# Side-chain substitutions in a minibinder for an alanine racemase domain

A protein surface that mixes charged, greasy and backbone groups poses a chemical problem: a partner must cover the nonpolar patches while compensating the polar groups for the water they lose. The target here, an alanine racemase N-terminal domain-containing protein from an Actinomycetes bacterium, presented such a surface across strands, helices and loops.

Target sequence: MLIEVDFTGARSGVPPERAPATADLVTALEGVRLRGLMTIPPRTPTPEEARPWFVGLRELRDRIRRTYPDVLELSMGMSLDYEVAIEEGATMVRIGTALFGPRAATGTRERPAP

Starting binder, 86 residues: QSPAERLGRNLKGSLIELILPIEPGEGVDIEEVVRNAVRVAGKRAKEVRLEAVFSPDYPEEERKRILKFLKEVEKQFNERMKRLNQ

Backbone model:
Amino acid sequence: MLIEVDFTGARSGVPPERAPATADLVTALEGVRLRGLMTIPPRTPTPEEARPWFVGLRELRDRIRRTYPDVLELSMGMSLDYEVAIEEGATMVRIGTALFGPRAATGTRERPAP
Amino acid sequence: QSPAERLGRNLKGSLIELILPIEPGEGVDIEEVVRNAVRVAGKRAKEVRLEAVFSPDYPEEERKRILKFLKEVEKQFNERMKRLNQ
């Protein structure tokens, strides 16, 4: 099981300040193993602008690991920012088959220029 | 920060799972997407695992073809990394 963390207050997941208490609740459940954390932040204009959310999720996992050392997974990073997520310690990324690079405002599926 | 410090942030022994949602009619070269993703993951990982997630209506023969391709790419990468680490 992964705890989904919402850093924005407007998306799915628990607020980061509630994640340690949520970990206590989940680990108390019989037959449930807490494996890690997940976040799906909003899209950003550049992949680098997503880095603070990935750093925040890793630091939160590291805090929870002081009590629960088997909490290893960081599920973070998608098509446009997964390289940044990997740099920050992602163990799982989701790479869709949509075109890489900036999307046109009209929603075309053109490949990015070189 | 050094490459070793960034590699150490992945606490699963440098394994990265690449999850690929695949839908029909995308017009995307799936093989190019996969090869590039594995190359990027290889900067920080010594092992990759590839998992495809097909839309419910995705053609069965194409699912088989893509799964075979993913298994071969995963095998080739992981074997190369074993040789480099001896």

All structures and outcomes described here were computed predictions, and none came from experiment.

In the starting complex, the binder's first strand paired with the target backbone at Thr91, Val93 and Ile95. Its first helix lay near target Arg61, and its second faced target Tyr82, Glu83 and Ile86. Each variant was made from, and compared with, the best binder so far, called the baseline. Substituted residues always belong to the binder.

## Pro11

With proline in place of Leu11, the model predicted impaired binding. Leucine had rested against target Arg61, Arg65 and Leu72, and proline lost Arg65. Proline also lacks a backbone amide hydrogen, so it may have disturbed the first helix.

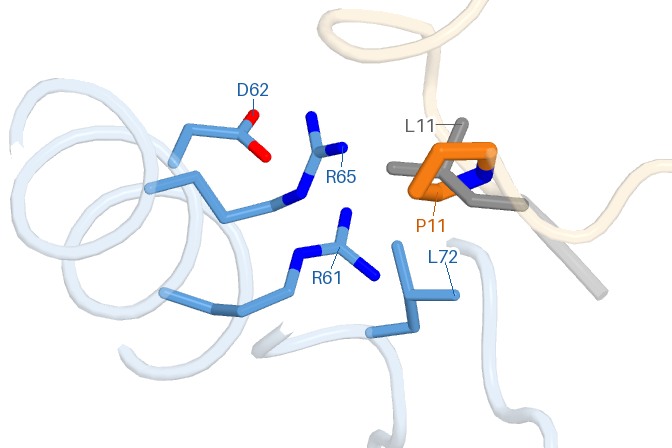
Proline (orange) in place of Leu11 (gray), with target Arg61, Asp62, Arg65 and Leu72 (blue). The close-ups each come from a single predicted structure, whose polar contacts are dashed; the text counts only contacts that most of the models share.

## Asp10, Ile33 and Phe44

Aspartate in place of Asn10, isoleucine in place of Val33 and phenylalanine in place of Arg44 were estimated to diminish binding greatly. Phe44 kept target Ile86 and added Glu87, but Ile33 lost target Phe100, and position 10 lost its faint contacts. The binder shifted, drawing its Arg9 away from target Arg58. No single substitution could be blamed.

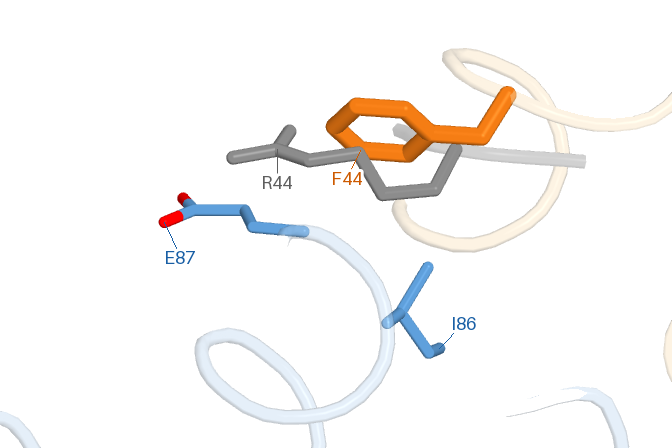
Phenylalanine in place of Arg44, with target Ile86 and Glu87.

## His11, Arg12 and Tyr20

With histidine in place of Leu11, arginine in place of Lys12 and tyrosine in place of Leu20, predicted affinity fell sharply. Tyr20 reached beyond target Ile95 to Met78, Arg94 and Gly96. However, the binder moved and positions 11 and 12 disengaged, losing a salt bridge to target Glu73. The ring's wider reach apparently did not compensate.

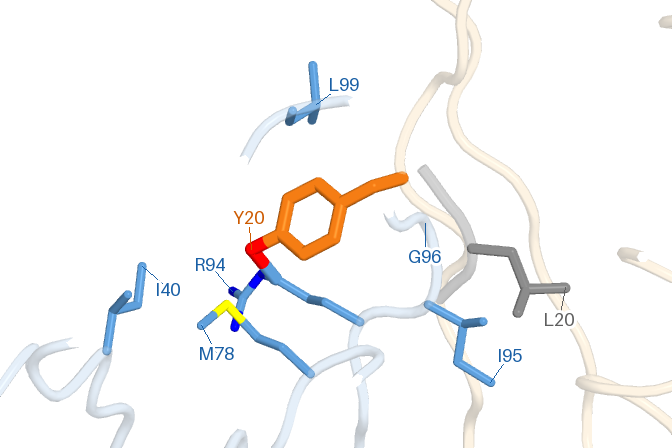
Tyrosine in place of Leu20, with target Met78, Arg94, Ile95 and Gly96, the old binder overlaid on the new pose.

## Asp32

Here aspartate in place of Glu32 kept predicted binding steady. Neither acid held a lasting contact with the target, so shortening the side chain while keeping its charge probably mattered little. The baseline retained glutamate.

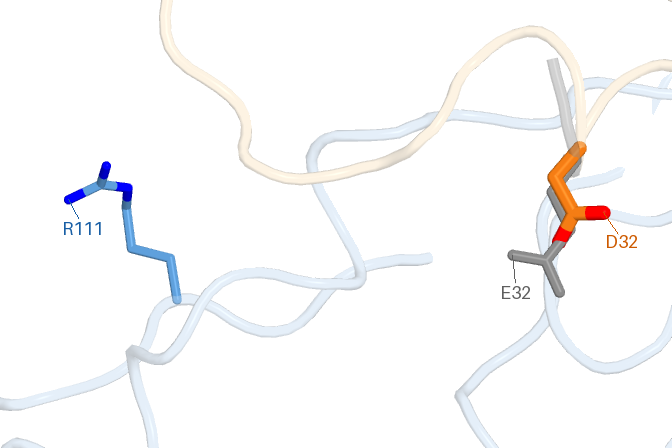
Aspartate in place of Glu32, with target Arg111.

## Ile36

With isoleucine in place of Asn36, the modelled complex was far less stable. Asparagine had only grazed target Tyr82, yet the variant could not be placed reliably on the target. That faint contact did not explain so large a loss.

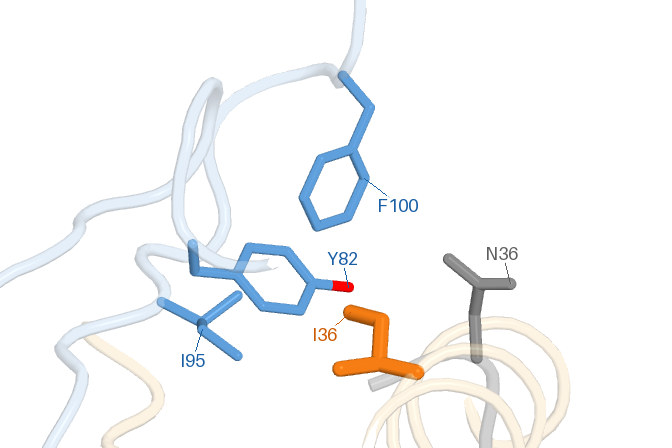
Isoleucine in place of Asn36, overlaid on the earlier pose, with target Tyr82, Ile95 and Phe100.

## Gly17

Glycine in place of Glu17 was computed to be strongly destabilizing for binding. It removed a negative charge near target Glu73, but also the packing against target Met92 and the backbone hydrogen bond to Val93, and the binder shifted. Flexible and without a side chain, glycine probably supported the paired strand poorly.

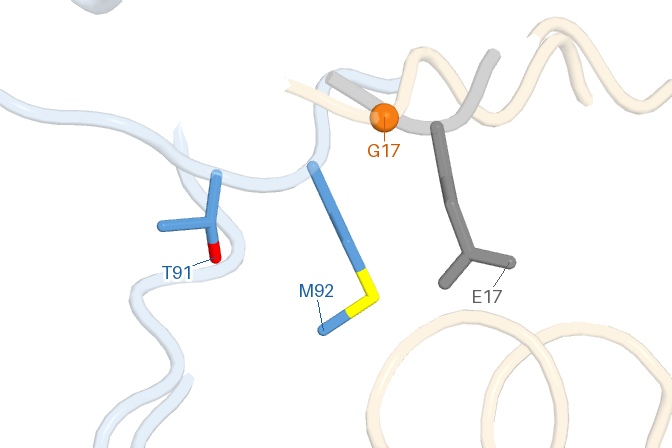
Glycine in place of Glu17, with target Thr91 and Met92.

## Leu37

For leucine in place of Ala37, the model predicted severely impaired binding. Alanine's methyl group had sat against target Tyr82, whereas leucine yielded no dependable arrangement of the complex. The space beside the ring may have been too tight for a bulky, branched side chain.

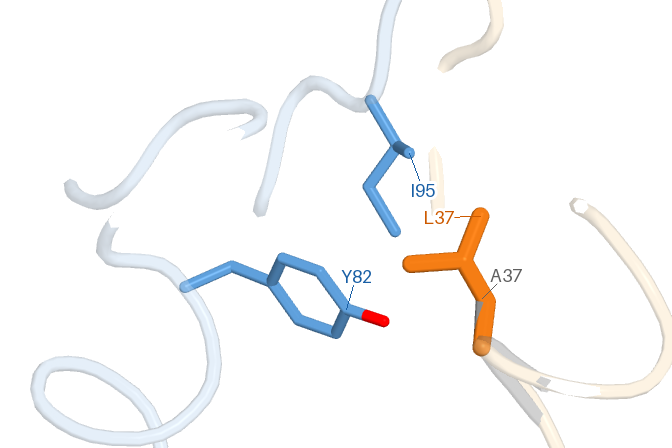
Leucine in place of Ala37, overlaid on the earlier pose, with target Tyr82 and Ile95.

## Ile18

The model estimated that isoleucine in place of Leu18 boosted binding. Leucine had merely brushed target Val93 and Ile95, and its isomer settled against both. Branching at the beta carbon suits a strand, and here it probably also brought nonpolar bulk closer to the target's side chains. This variant became the baseline.

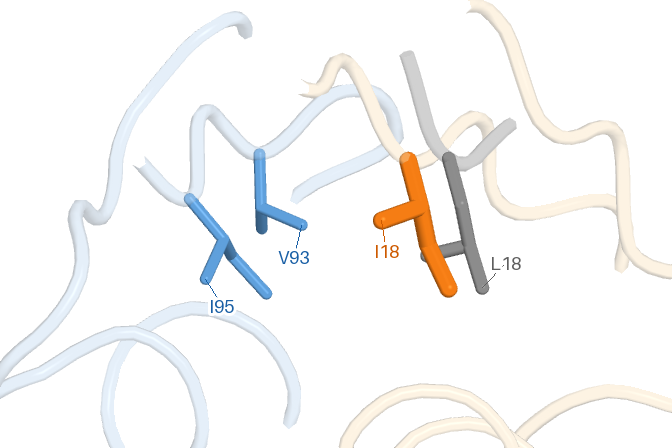
Isoleucine in place of Leu18, with target Val93 and Ile95.

## Asp10, Lys17 and Ala33

With aspartate in place of Asn10, lysine in place of Glu17 and alanine in place of Val33, predicted affinity fell. Lys17 preserved the strand pairing and removed the like charge near target Glu73. However, positions 10 and 33 lost their light contacts, the binder moved, and its Lys12 lost the salt bridge to Glu73. These losses may have masked any benefit from lysine.

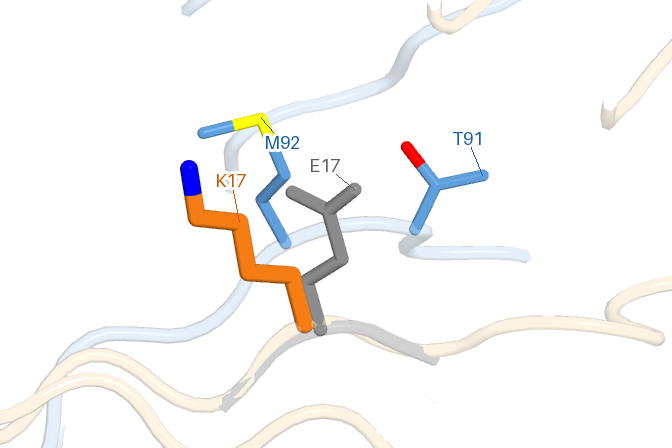
Lysine in place of Glu17, with target Thr91 and Met92.

## Arg17, Thr21 and Ile33

Here arginine in place of Glu17, threonine in place of Pro21 and isoleucine in place of Val33 raised predicted binding. Arg17 kept the backbone bonds and the contact with target Met92, without setting an acid beside target Glu73. Thr21 supplied the amide hydrogen that proline lacks, and added a backbone bond with target Ile95 to the pairing with Thr97. Ile33 lay against target Thr97 and Phe100, whereas the baseline's valine had only skimmed Ile95.

The binder repositioned, its Glu23 gaining a hydrogen bond to target Thr97 and its Ile18 leaving target Ile95. Any of the substitutions could have contributed, and all three joined Ile18 in the new baseline.

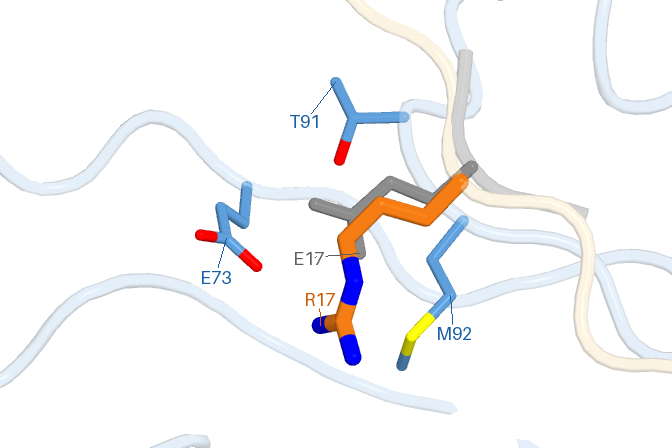
Arginine in place of Glu17, with target Glu73, Thr91 and Met92.

## Tyr21

With tyrosine in place of Thr21, the modelled complex was less stable. The backbone bonds survived and the ring met target Arg94, but binder Ile19 lost its own contact with that arginine. Tyrosine may have displaced a more useful interaction.

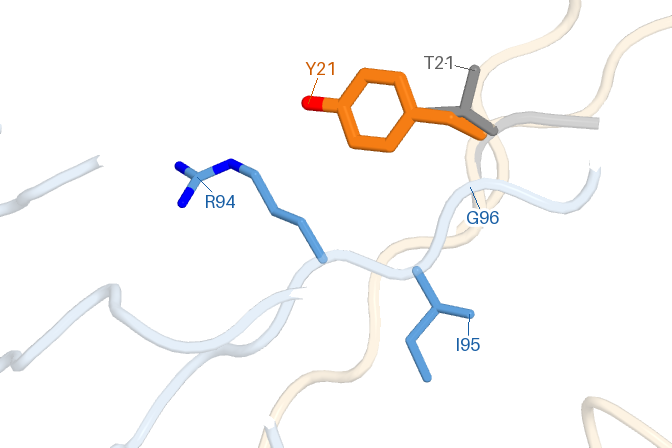
Tyrosine in place of Thr21, with target Arg94, Ile95 and Gly96.

## Lys37

Lysine in place of Ala37 was computed to be destabilizing for binding. It reached past target Tyr82 to Ile95 and Phe100, and the binder shifted. A salt bridge formed between binder Arg44 and target Glu87, while that between binder Lys43 and target Glu83 broke. As with leucine, extra bulk seemed to unseat the helix.

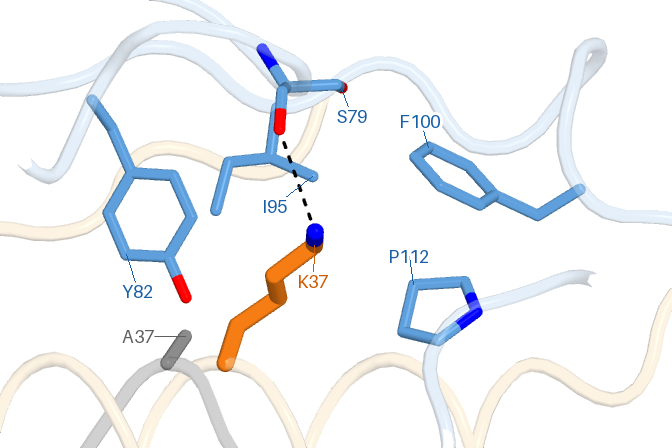
Lysine in place of Ala37, with target Tyr82, Ile95 and Phe100.

## His7

For histidine in place of Leu7, the model predicted essentially unaltered binding. Neither residue engaged the target steadily from this position in the first helix, which probably explained the indifference. The baseline stood.

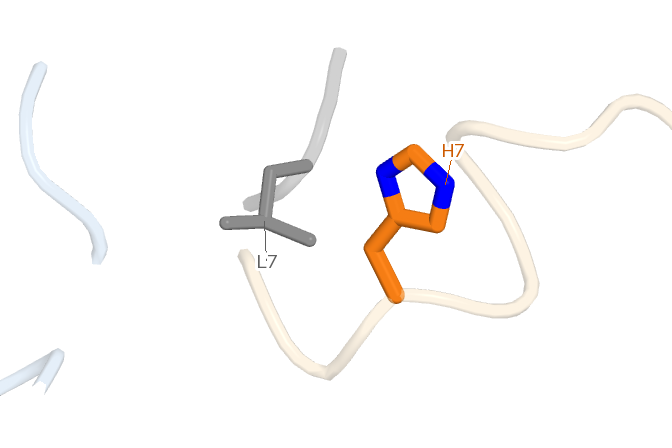
Histidine in place of Leu7, the old binder overlaid on the new pose, with no target residue near enough to draw.

## Arg43

Arginine in place of Lys43 was estimated to leave binding about the same. Both formed a salt bridge with target Glu83, suggesting that either positive group could serve. Lysine was retained.

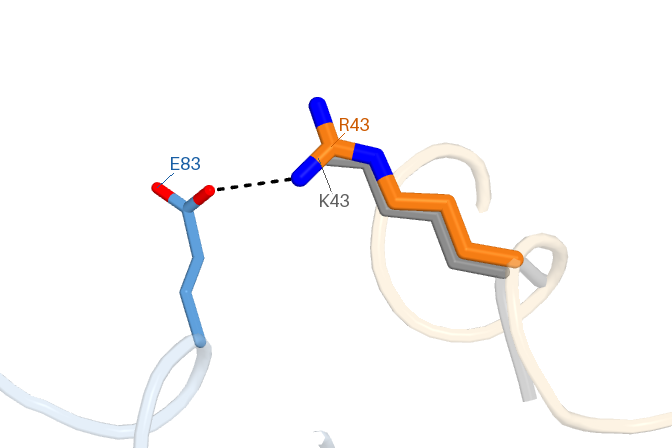
Arginine in place of Lys43, with target Glu83.

## Trp11, Pro12 and Lys17

With tryptophan in place of Leu11, proline in place of Lys12 and lysine in place of Arg17, predicted affinity stayed level. Positions 11 and 12 lost contacts that were already marginal in this baseline. Lys17 reproduced arginine's interactions, and binder Arg44 gained hydrogen bonds to the target backbone at Ile86 and Ala90. None of the substitutions was carried forward.

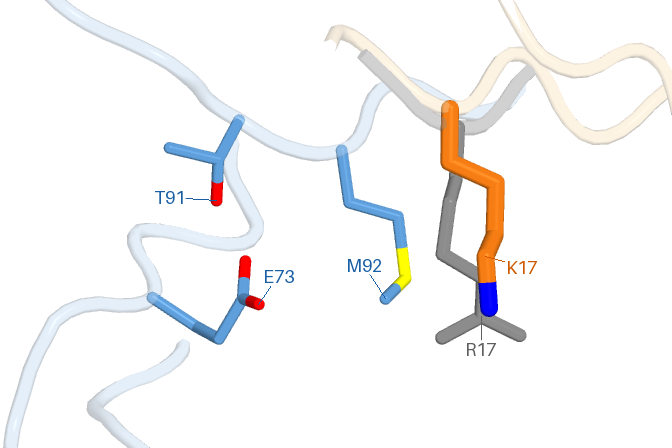
Lysine in place of Arg17, with target Glu73, Thr91 and Met92.

## Ile5, Met17 and Ser37

Here isoleucine in place of Glu5, methionine in place of Arg17 and serine in place of Ala37 lowered predicted binding. The contacts were unchanged and offered no explanation. Losing a positive charge near target Glu73, or confining a hydroxyl beside target Tyr82, might have been costly, but neither change was isolated.

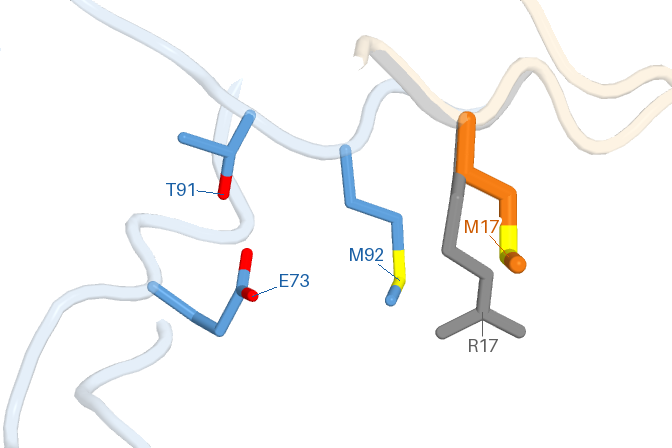
Methionine in place of Arg17, with target Glu73, Thr91 and Met92.

## Leu18, Asp40 and Tyr44

With leucine in place of Ile18, aspartate in place of Val40 and tyrosine in place of Arg44, the modelled complex was far less stable. Leu18 undid an earlier gain, loosening the contact with target Val93. Asp40 hydrogen-bonded to target Tyr82 but brought a like charge beside Glu83, and binder Ala37 lost its contact with Tyr82. Together these costs probably outweighed Tyr44's new hydrogen bond to target Glu87.

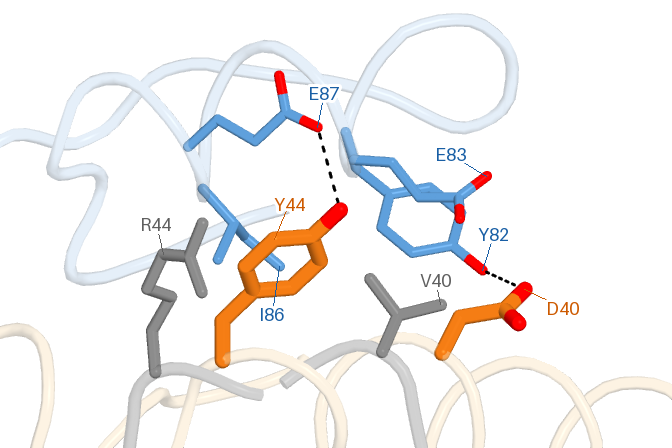
Aspartate in place of Val40 and tyrosine in place of Arg44, with target Tyr82, Glu83, Ile86 and Glu87.

## Pro11, His21 and Tyr44

Proline in place of Leu11, histidine in place of Thr21 and tyrosine in place of Arg44 were together computed to be neutral for binding. His21 kept the backbone bonds to target Ile95 and Thr97, and Tyr44 covered target Ile86 and Glu87. Pro11 met target Arg61 and Arg65. Unfavorable earlier, it was perhaps tolerated because the baseline now leaned little on position 11. The baseline was kept.

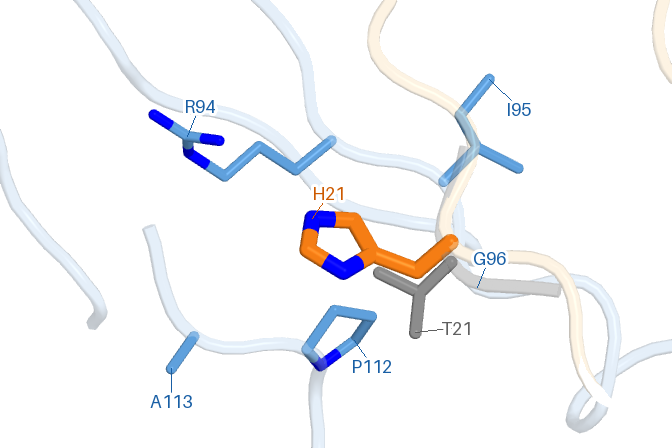
Histidine in place of Thr21, with target Arg94, Ile95 and Gly96.

## The resulting binder

The best design carried arginine in place of Glu17, isoleucine in place of Leu18, threonine in place of Pro21 and isoleucine in place of Val33. It was predicted to bind far better than the start, with a confidently modelled interface.

Final sequence: QSPAERLGRNLKGSLIRIILTIEPGEGVDIEEIVRNAVRVAGKRAKEVRLEAVFSPDYPEEERKRILKFLKEVEKQFNERMKRLNQ

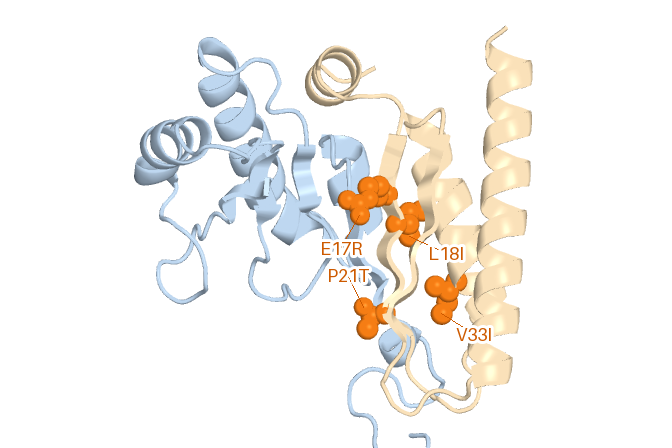
The whole final complex, with the target pale blue, the binder pale orange and side chains that differ from the start as orange spheres.

## What the target asked of a binder

The predictions favored a binder strand whose positions 17, 19 and 21 paired with the target backbone at Thr91, Val93, Ile95 and Thr97, supported by nonpolar side chains at 16, 18, 19 and 20. Isoleucine at 18 was the only gain traced to a single substitution. Arginine or lysine at 17, threonine at 21 and isoleucine at 33 appeared suitable, although each was introduced alongside other changes.

On the binder's second helix, the predictions favored keeping Asn36, a small alanine at 37 against target Tyr82, valine at 40, and a positive charge at 43 facing target Glu83. Position 44 covered target Ile86 with arginine, and tyrosine was tolerated there in one combination.

They disfavored glycine at 17, tyrosine at 21, isoleucine at 36, bulk at 37 and, less certainly, an acid at 40. Larger side chains often reached more of the target, but predicted binding tended to suffer when that reach came at the expense of established contacts.